# Designing a minibinder against a *Microcella alkaliphila* restriction endonuclease

A tyrosine in a loop is the lone aromatic residue of this site on a restriction endonuclease from *Microcella alkaliphila*. Around it lie an alanine-rich helix, a loop bearing valine and leucine, and a few charged side chains.

Target sequence: MTASAATGLAVAALVGALSTLRPTYTNEADLQRAIADHLTERGYTVQREVELSGADRIDIYLPVLRFGIEVKIKGNLSTVERQLTRYAASPAIDALILVTTRASHTRIPHTINDIPVAVHPLLEAGL

Starting binder, 65 residues: QRLREEEEEIRRQAEPLKPDIDEYVERQFRDSNMSPEERREFREKARREFRELMSKLFERVEAAQ

Folding the sequences together gives this model.
Amino acid sequence: MTASAATGLAVAALVGALSTLRPTYTNEADLQRAIADHLTERGYTVQREVELSGADRIDIYLPVLRFGIEVKIKGNLSTVERQLTRYAASPAIDALILVTTRASHTRIPHTINDIPVAVHPLLEAGL
Amino acid sequence: QRLREEEEEIRRQAEPLKPDIDEYVERQFRDSNMSPEERREFREKARREFRELMSKLFERVEAAQ
């Protein structure tokens, strides 16, 4: 089953909403919190650290859309891709968004197991 | 009755998506040289896709009954 155009539109809209965030953070947890707060302030229902299976936990989950958001400030491409592949197998996930500070992660496929995957790179606040 | 209430809840929780879709559509206009006709068609397509998304969400609730 291929991703629907309607799901793709919602993903694009959420990426746009995330693109307005200018977070100040010192670690991944701060960034996760900033993203969750940002989406909550925009009116979305947001859950944090949601268990998909015993060992798999996604950073941020939008239960109405069934979108998972993972935040990465480190990690090599293949390790992150394998993690997202496990998430894409979950029946709770209709789309994935990776918010990352690593440019190499933009090479992650835009579809994994028929689940849309968007990669939103954040430019590190440069100092 | 219960189904209607669940559908109204889904509409409420999906409402923030409308302005974010509108902003996405306007960004596409800024980033391209769309004619007025192309802009109208793009907006209409986005509206149809949003309605399709809402239909999917409602079907999911019905299937869970």
């Amino acid at each position: 089953m291929t991703a629907s155009a309607a799901t793709g539109l919602a993903v694009a809209a959420l990426v746009g909403a995330l693109s307005t965030l200018r977070p100040t953070y010192t670690n991944e947890a701060d960034l996760q919190r900033a993203i969750a707060d940002h989406l909550t302030e925009r009116g979305y229902t947001v859950q944090r650290e949601v268990e998909l299976s015993g060992a798999d936990r996604i950073d941020i989950y939008l239960p109405v859309l069934r979108f998972g958001i993972e935040v990465k400030i480190k990690g090599n491409l293949s390790t992150v891709e394998r993690q997202l592949t496990r998430y894409a197998a979950s029946p709770a996930i209709d789309a994935l968004i990776l918010v990352t500070t690593r440019a190499s992660h933009t090479r992650i496929p835009h579809t994994i197991n028929d689940i849309p995957v968007a990669v939103h790179p954040l430019l590190e606040a440069g100092l | 009755q219960r189904l209607r209430e669940e559908e109204e809840e889904i509409r409420r929780q999906a409402e923030p998506l409308k302005p974010d879709i509108d902003e996405y559509v306007e960004r596409q206009f800024r980033d391209s040289n769309m004619s007025p006709e192309e802009r109208r068609e793009f907006r209409e397509k986005a509206r149809r896709e949003f309605r399709e998304l809402m239909s999917k969400l409602f079907e999911r609730v019905e299937a869970a009954q």

All structures and binding outcomes here are computer predictions, not measurements. Each mutant is made from, and compared with, the template, meaning the best design so far. Residues belong to the binder unless marked as the target's.

## Both binder helices and their charged contacts

Q: L57, on helix 2, only grazes target V64. Is L57W predicted to favour or disfavour binding?

A: It does neither, and the template stays. W57 rests against target V64 and L65, and L53 gains contact with target A6, but the added nonpolar contact brings no clear benefit.

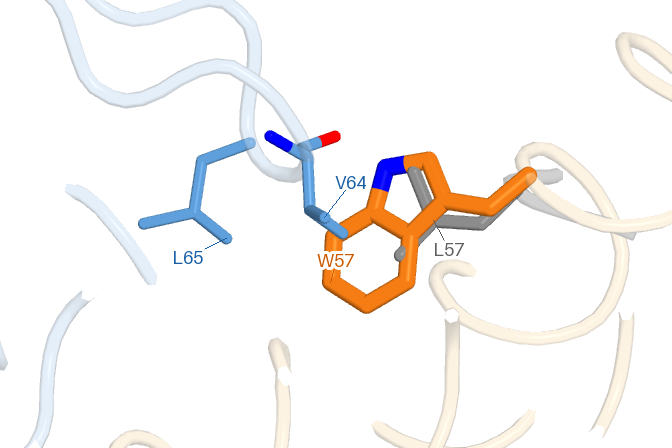
L57W beside target V64 and L65, with the old side chain gray, the new one orange and target residues blue. In every panel, a dashed line is a polar contact in that particular model; the text goes by what most predictions agree on, which may be fewer bonds.

Q: On helix 1, D20 lies against target A13 and Y44, hydrogen bonds to that tyrosine and forms a salt bridge with target R42. E23 has no stable partner. Is predicted binding worse or better with D20M + E23Q?

A: Far worse. M20 keeps only nonpolar contact with target Y44. Although L53 reaches target L65, P16 loses target Y44 and L17 loses target A10. Removing the aspartate's polar bonds is the likely cause, though E23Q is not tested alone.

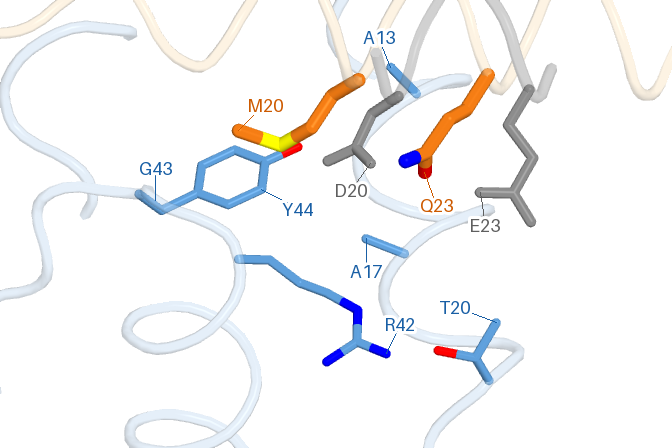
D20M + E23Q with target A13, R42 and Y44.

Q: On helix 2, E49 sits against target A5 and A6, while L53 brushes target A6, A10 and L65. Will the modelled target be bound less tightly after E49W + L53I?

A: Yes, less tightly. W49 adds target L9 to its contacts and I53 settles on target A6, so the contacts do not explain the decline. Tryptophan's bulk or isoleucine's branching near the backbone may fit poorly.

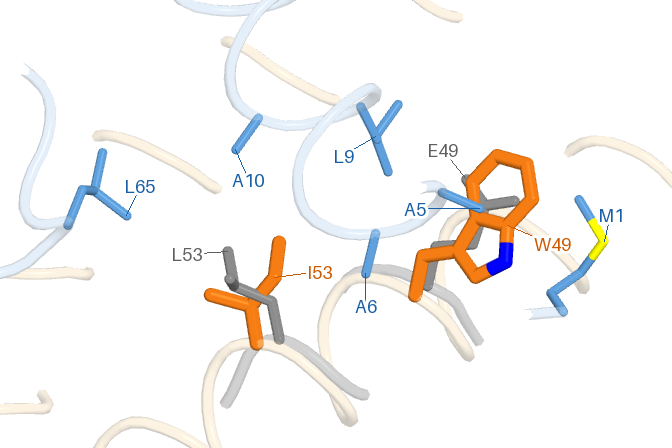
E49W + L53I with target A5, A6, L9, A10 and L65.

Q: R60, on helix 2, forms a salt bridge with target D94 and lies against target R66 despite their like charges. Does R60G leave predicted binding unchanged?

A: No, binding goes down. G60 makes no lasting contact. The salt bridge and packing probably outweigh the repulsion between the arginines, and glycine may also loosen the helix.

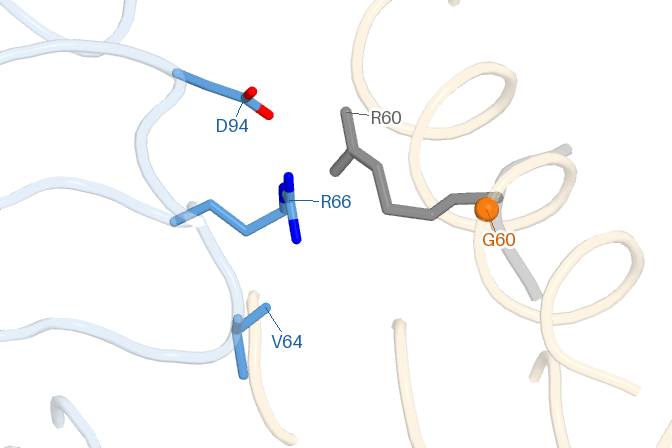
R60G with target V64, R66 and D94.

Q: E23 has no regular target partner, and F50, on helix 2, just reaches target L9. Would skipping E23N + F50P mean missing a better predicted binder?

A: No, predicted binding declines sharply. The mutant cannot be placed reliably on the target. Proline lacks the backbone NH that a helix needs, so it plausibly disrupts helix 2, although E23N may contribute.

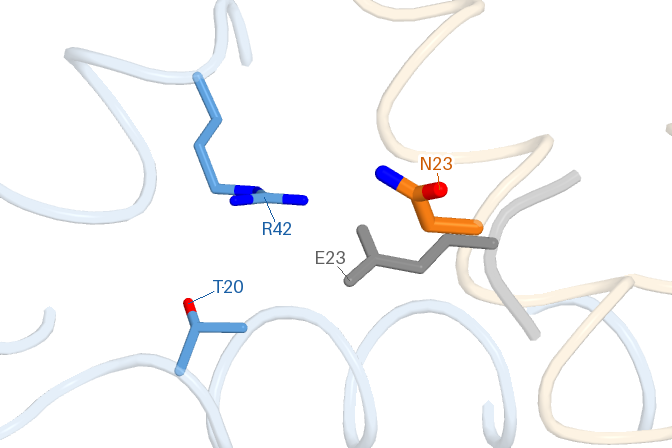
E23N, overlaid on the template's pose, with target T20 and R42.

## Along the target's alanine-rich helix

Q: D31, on helix 1, makes no consistent contact, and E49 meets target A5 and A6. Does D31R + E49L favour or disfavour computed binding?

A: It favours binding, and this mutant becomes the template. L49 covers target A5, A6 and L9, and Q13 gains a hydrogen bond to target T45. Leucine plausibly suits this nonpolar patch better than a charged glutamate. R31 has no stable partner, but its share of the gain cannot be separated out.

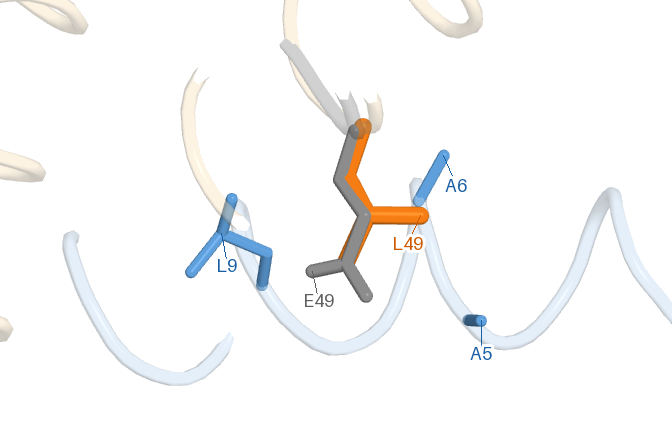
E49L with target A5, A6 and L9.

Q: D20 touches target A13 and bonds to target R42 and Y44. Is modelled binding worse or better with D20T?

A: Neither; it is about the same, so D20 stays. T20 gives up the salt bridge but still touches target A13 and hydrogen bonds to target Y44. Elsewhere, Y24 gains target A13 and R60 bonds to the backbone of target V64, while Q13 loses its bond to target T45 and L17 leaves target A10. The salt bridge seems dispensable here, or the new contacts compensate.

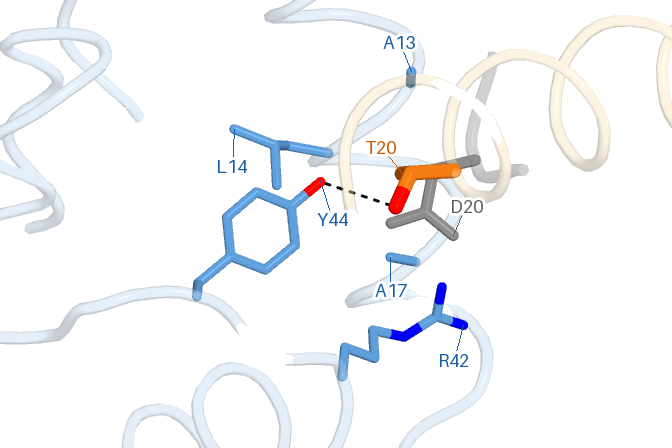
D20T with target A13, R42 and Y44.

Q: D20 reaches target A13, R42 and Y44 with a short acidic side chain. Is the target expected to be bound less tightly after D20E, which adds one methylene?

A: Yes, less tightly. E20 keeps both polar bonds but leaves target A13. L57 gains target V64, yet P16 loses its packing and backbone bond with target Y44, and L17 loses target A10. The extra length probably nudges helix 1 out of position.

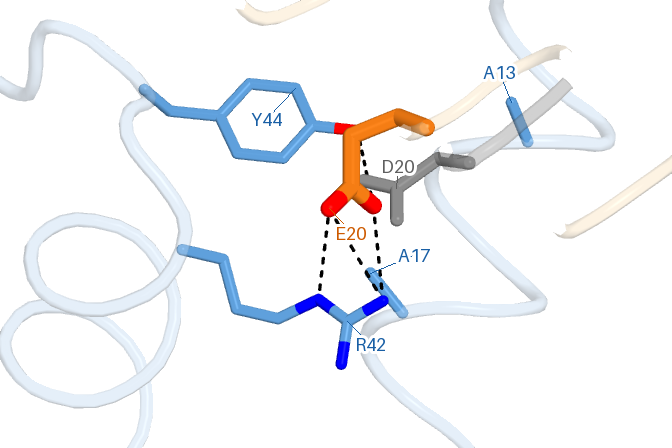
D20E with target A13, A17, R42 and Y44.

Q: D20 offers polar partners to target R42 and Y44. Does D20V, with its small nonpolar side chain, leave computed binding unchanged?

A: No, it goes down steeply, and no dependable bound arrangement emerges. Valine is shaped like threonine but has a methyl in place of the hydroxyl, which suggests that the hydrogen bond to target Y44 matters.

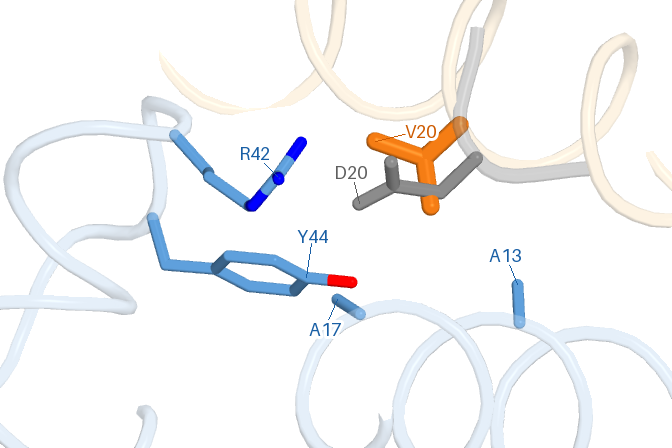
D20V with target A13, A17, R42 and Y44.

Q: A14, on helix 1, has no lasting target contact, and F50 skims target L9. Would dropping A14G + F50H mean missing a better predicted binder?

A: No, this mutant fares far worse, and its position on the target is uncertain. Glycine may weaken helix 1, and histidine may disturb nonpolar packing around position 50. Neither effect is isolated.

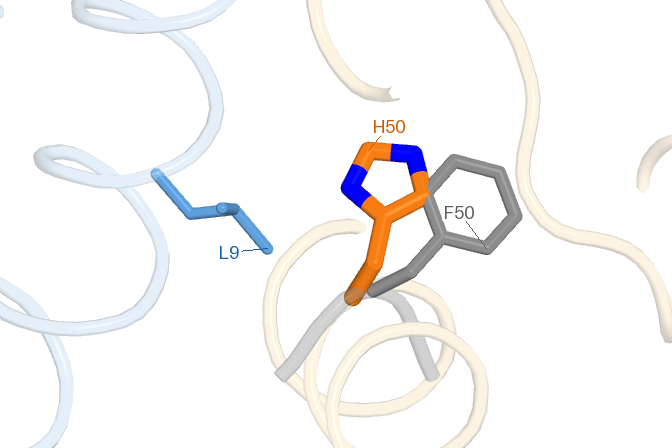
F50H, overlaid on the template's pose, with target L9.

## The tyrosine loop and the wider binder surface

Q: P16, on helix 1, lies against target G43 and Y44 and makes a backbone hydrogen bond to the tyrosine. Is P16A predicted to favour or disfavour binding?

A: It favours binding and joins the template. A16 keeps the same contacts. Nearby, E9 now hydrogen bonds to target T45 and touches target V64, while Q13 bonds to the backbone of target G43. Removing proline probably lets helix 1 sit more regularly along this loop.

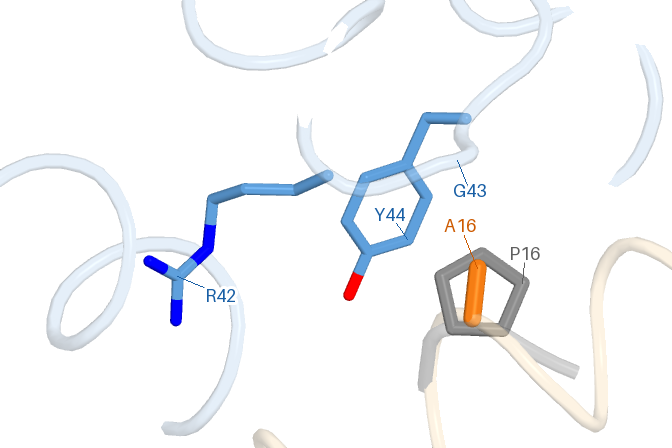
P16A with target R42, G43 and Y44.

Q: E41, on helix 2, has no regular partner on the target. Is predicted binding worse or better with E41A?

A: Neither; it is essentially unchanged, and the template keeps E41. A41 finds no partner either, as expected of a position away from the interface.

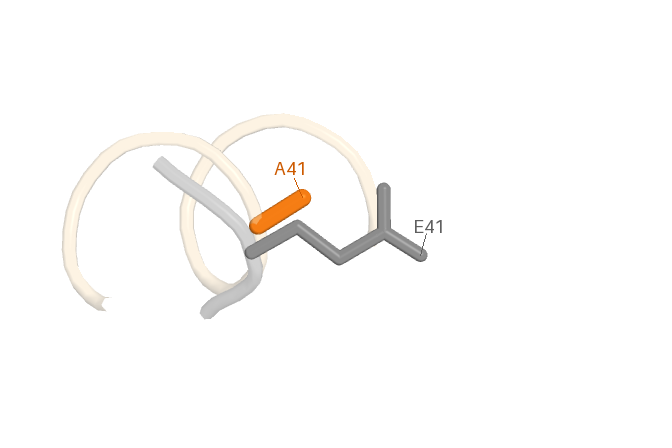
E41A, with no target residue near enough to draw.

Q: L49 covers target A5, A6 and L9, while R60 meets target R66 and D94. Will the modelled target be bound less tightly after L49I + R60H?

A: Yes, much less tightly. I49 touches the same residues, and L53 gains target A6. H60 still meets target R66, but its link to target D94 is now a hydrogen bond instead of a salt bridge. The lost charge pairing, isoleucine's lower preference for helices, or both may be responsible.

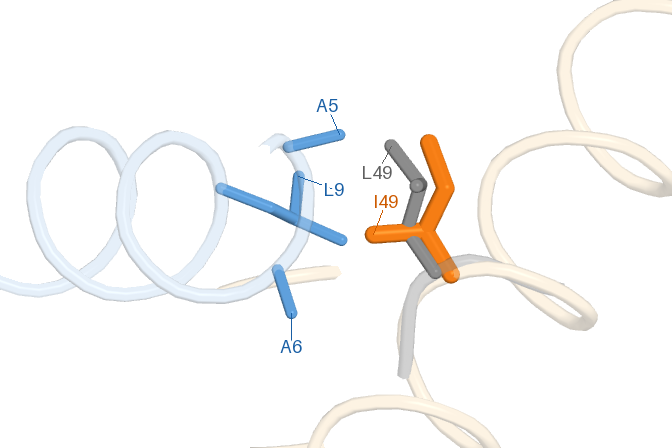
L49I with target A5, A6 and L9.

Q: In this template, D20 rests on target A13 and still bonds to target R42 and Y44. Does D20F leave predicted binding unchanged?

A: No, it falls a long way. F20 spreads over target A13, G16, A17 and R42 but makes neither polar bond. Q13 loses packing and a hydrogen bond with target T45, and binder A16 loses its backbone bond to target Y44. Broader packing apparently cannot replace this polar network.

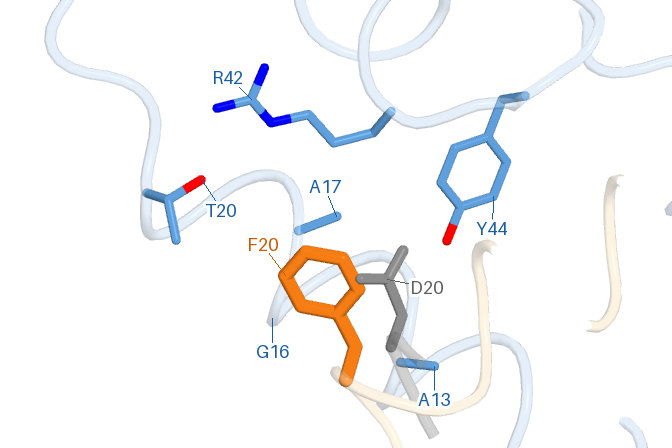
D20F with target A13, G16, A17, R42 and Y44.

## Around the target's valine loop and arginines

Q: I10, on helix 1, makes only glancing contact with target V64. Would leaving out I10F mean missing a better predicted binder?

A: No, computed binding declines. F10 presses against target V64 and L57 gains target L65, but E9 loses its contact with the valine. The ring may crowd a surface that E9 already uses.

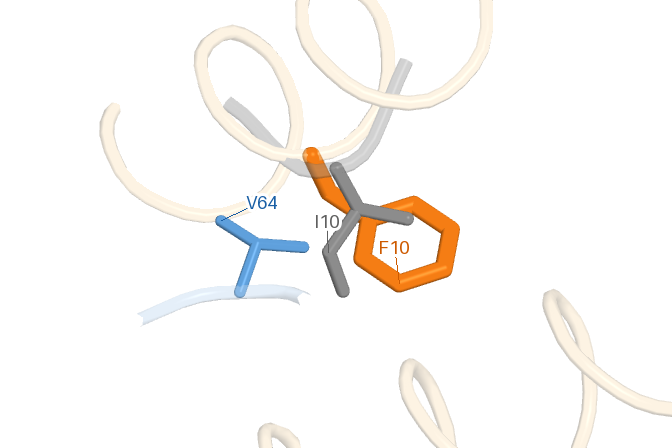
I10F with target V64.

Q: Q13, on helix 1, hydrogen bonds to target G43 and T45 and lies against target Y44, T45 and V64. R60 pairs with target D94. Does Q13R + R60E favour or disfavour modelled binding?

A: It strongly disfavours binding, leaving no trustworthy model of the complex. Arginine may not reproduce glutamine's close bonding to the loop, and E60 would bring a negative charge near target D94. Either could account for the loss.

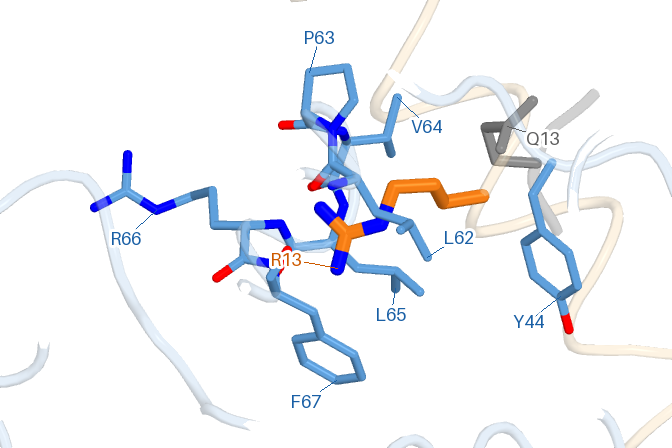
Q13R, overlaid on the template's pose, with target Y44, V64, L65 and R66.

Q: E9, on helix 1, hydrogen bonds to target T45 and touches target V64, while R60 engages target R66 and D94. Is computed binding worse or better with E9L + R60W?

A: Worse. Binder L9 only brushes target T45 and V64, and W60 lies against target R66 without a salt bridge. Each replacement removes a polar link, so both may contribute.

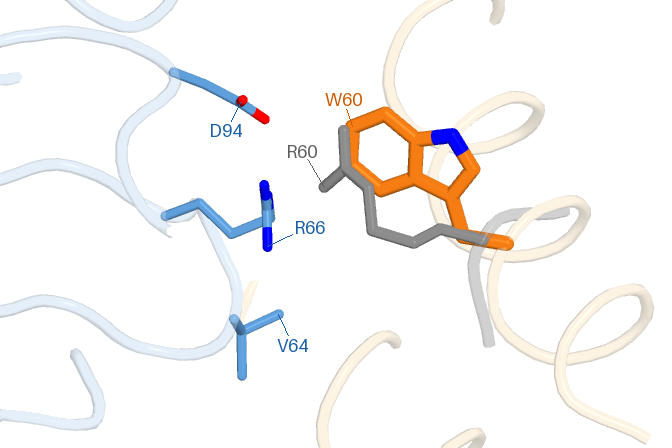
R60W with target V64, R66 and D94.

Q: D20 and R60 form salt bridges with target R42 and D94, respectively. Is the target expected to be bound less tightly after D20N + R60L?

A: Yes, far less tightly, and the mutant has no reliable placement. Neither new side chain can form a salt bridge, and losing both at once may be too costly. This pair cannot show whether asparagine alone would be tolerated.

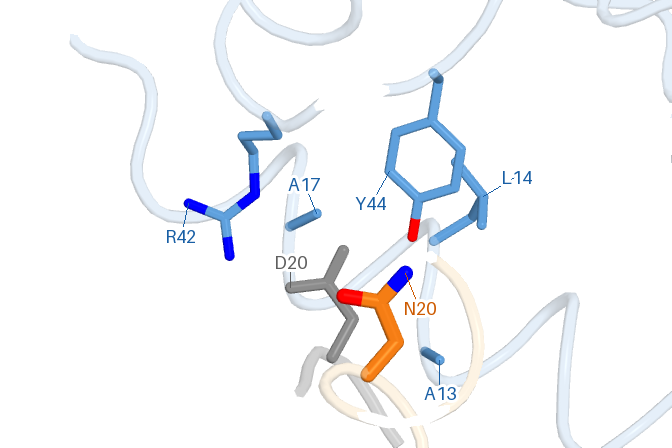
D20N, overlaid on the template's pose, with target A13, R42 and Y44.

## The whole interface

The best design carries P16A + D31R + E49L, and it is predicted to bind far better than the starting binder, with a confidently modelled interface.

Final sequence: QRLREEEEEIRRQAEALKPDIDEYVERQFRRSNMSPEERREFREKARRLFRELMSKLFERVEAAQ

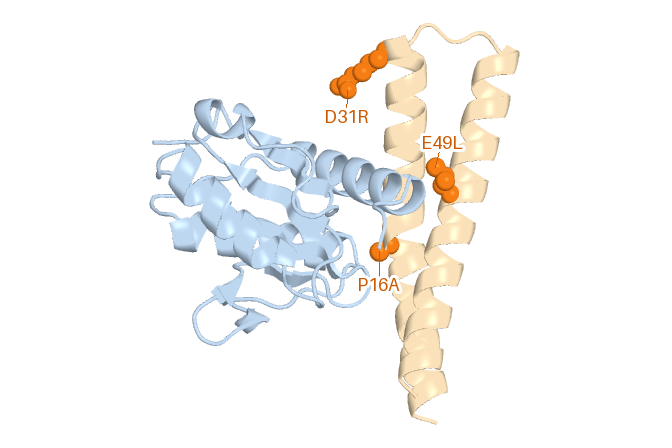
The final complex, with the target pale blue, the binder pale orange and the side chains of P16A + D31R + E49L as orange spheres.

On helix 1, the predictions favour a polar network along the target's tyrosine loop. E9 and Q13 bond to target T45, Q13 also reaches the backbone of target G43, and alanine serves better than proline at position 16. Position 20 does best with a short side chain that hydrogen bonds to target Y44. Aspartate and threonine both serve, whereas longer or nonpolar side chains fare worse.

Against the target's alanine-rich helix, the favoured design presents L17, I21, Y24 and L49 as a largely nonpolar face, though the gain with L49 is seen only alongside D31R. Further along helix 2, E52 touches target A6, K56 hydrogen bonds to target S4 and L57 rests on target V64. Arginine at position 60 pairs with target D94, and every mutant lacking it has weaker predicted binding.

The predictions argue against stripping out these polar links, and mutants that put glycine or proline into the helices all fare poorly. Aromatic bulk is no shortcut either: it often adds contacts here, yet no mutant that introduces it improves predicted binding.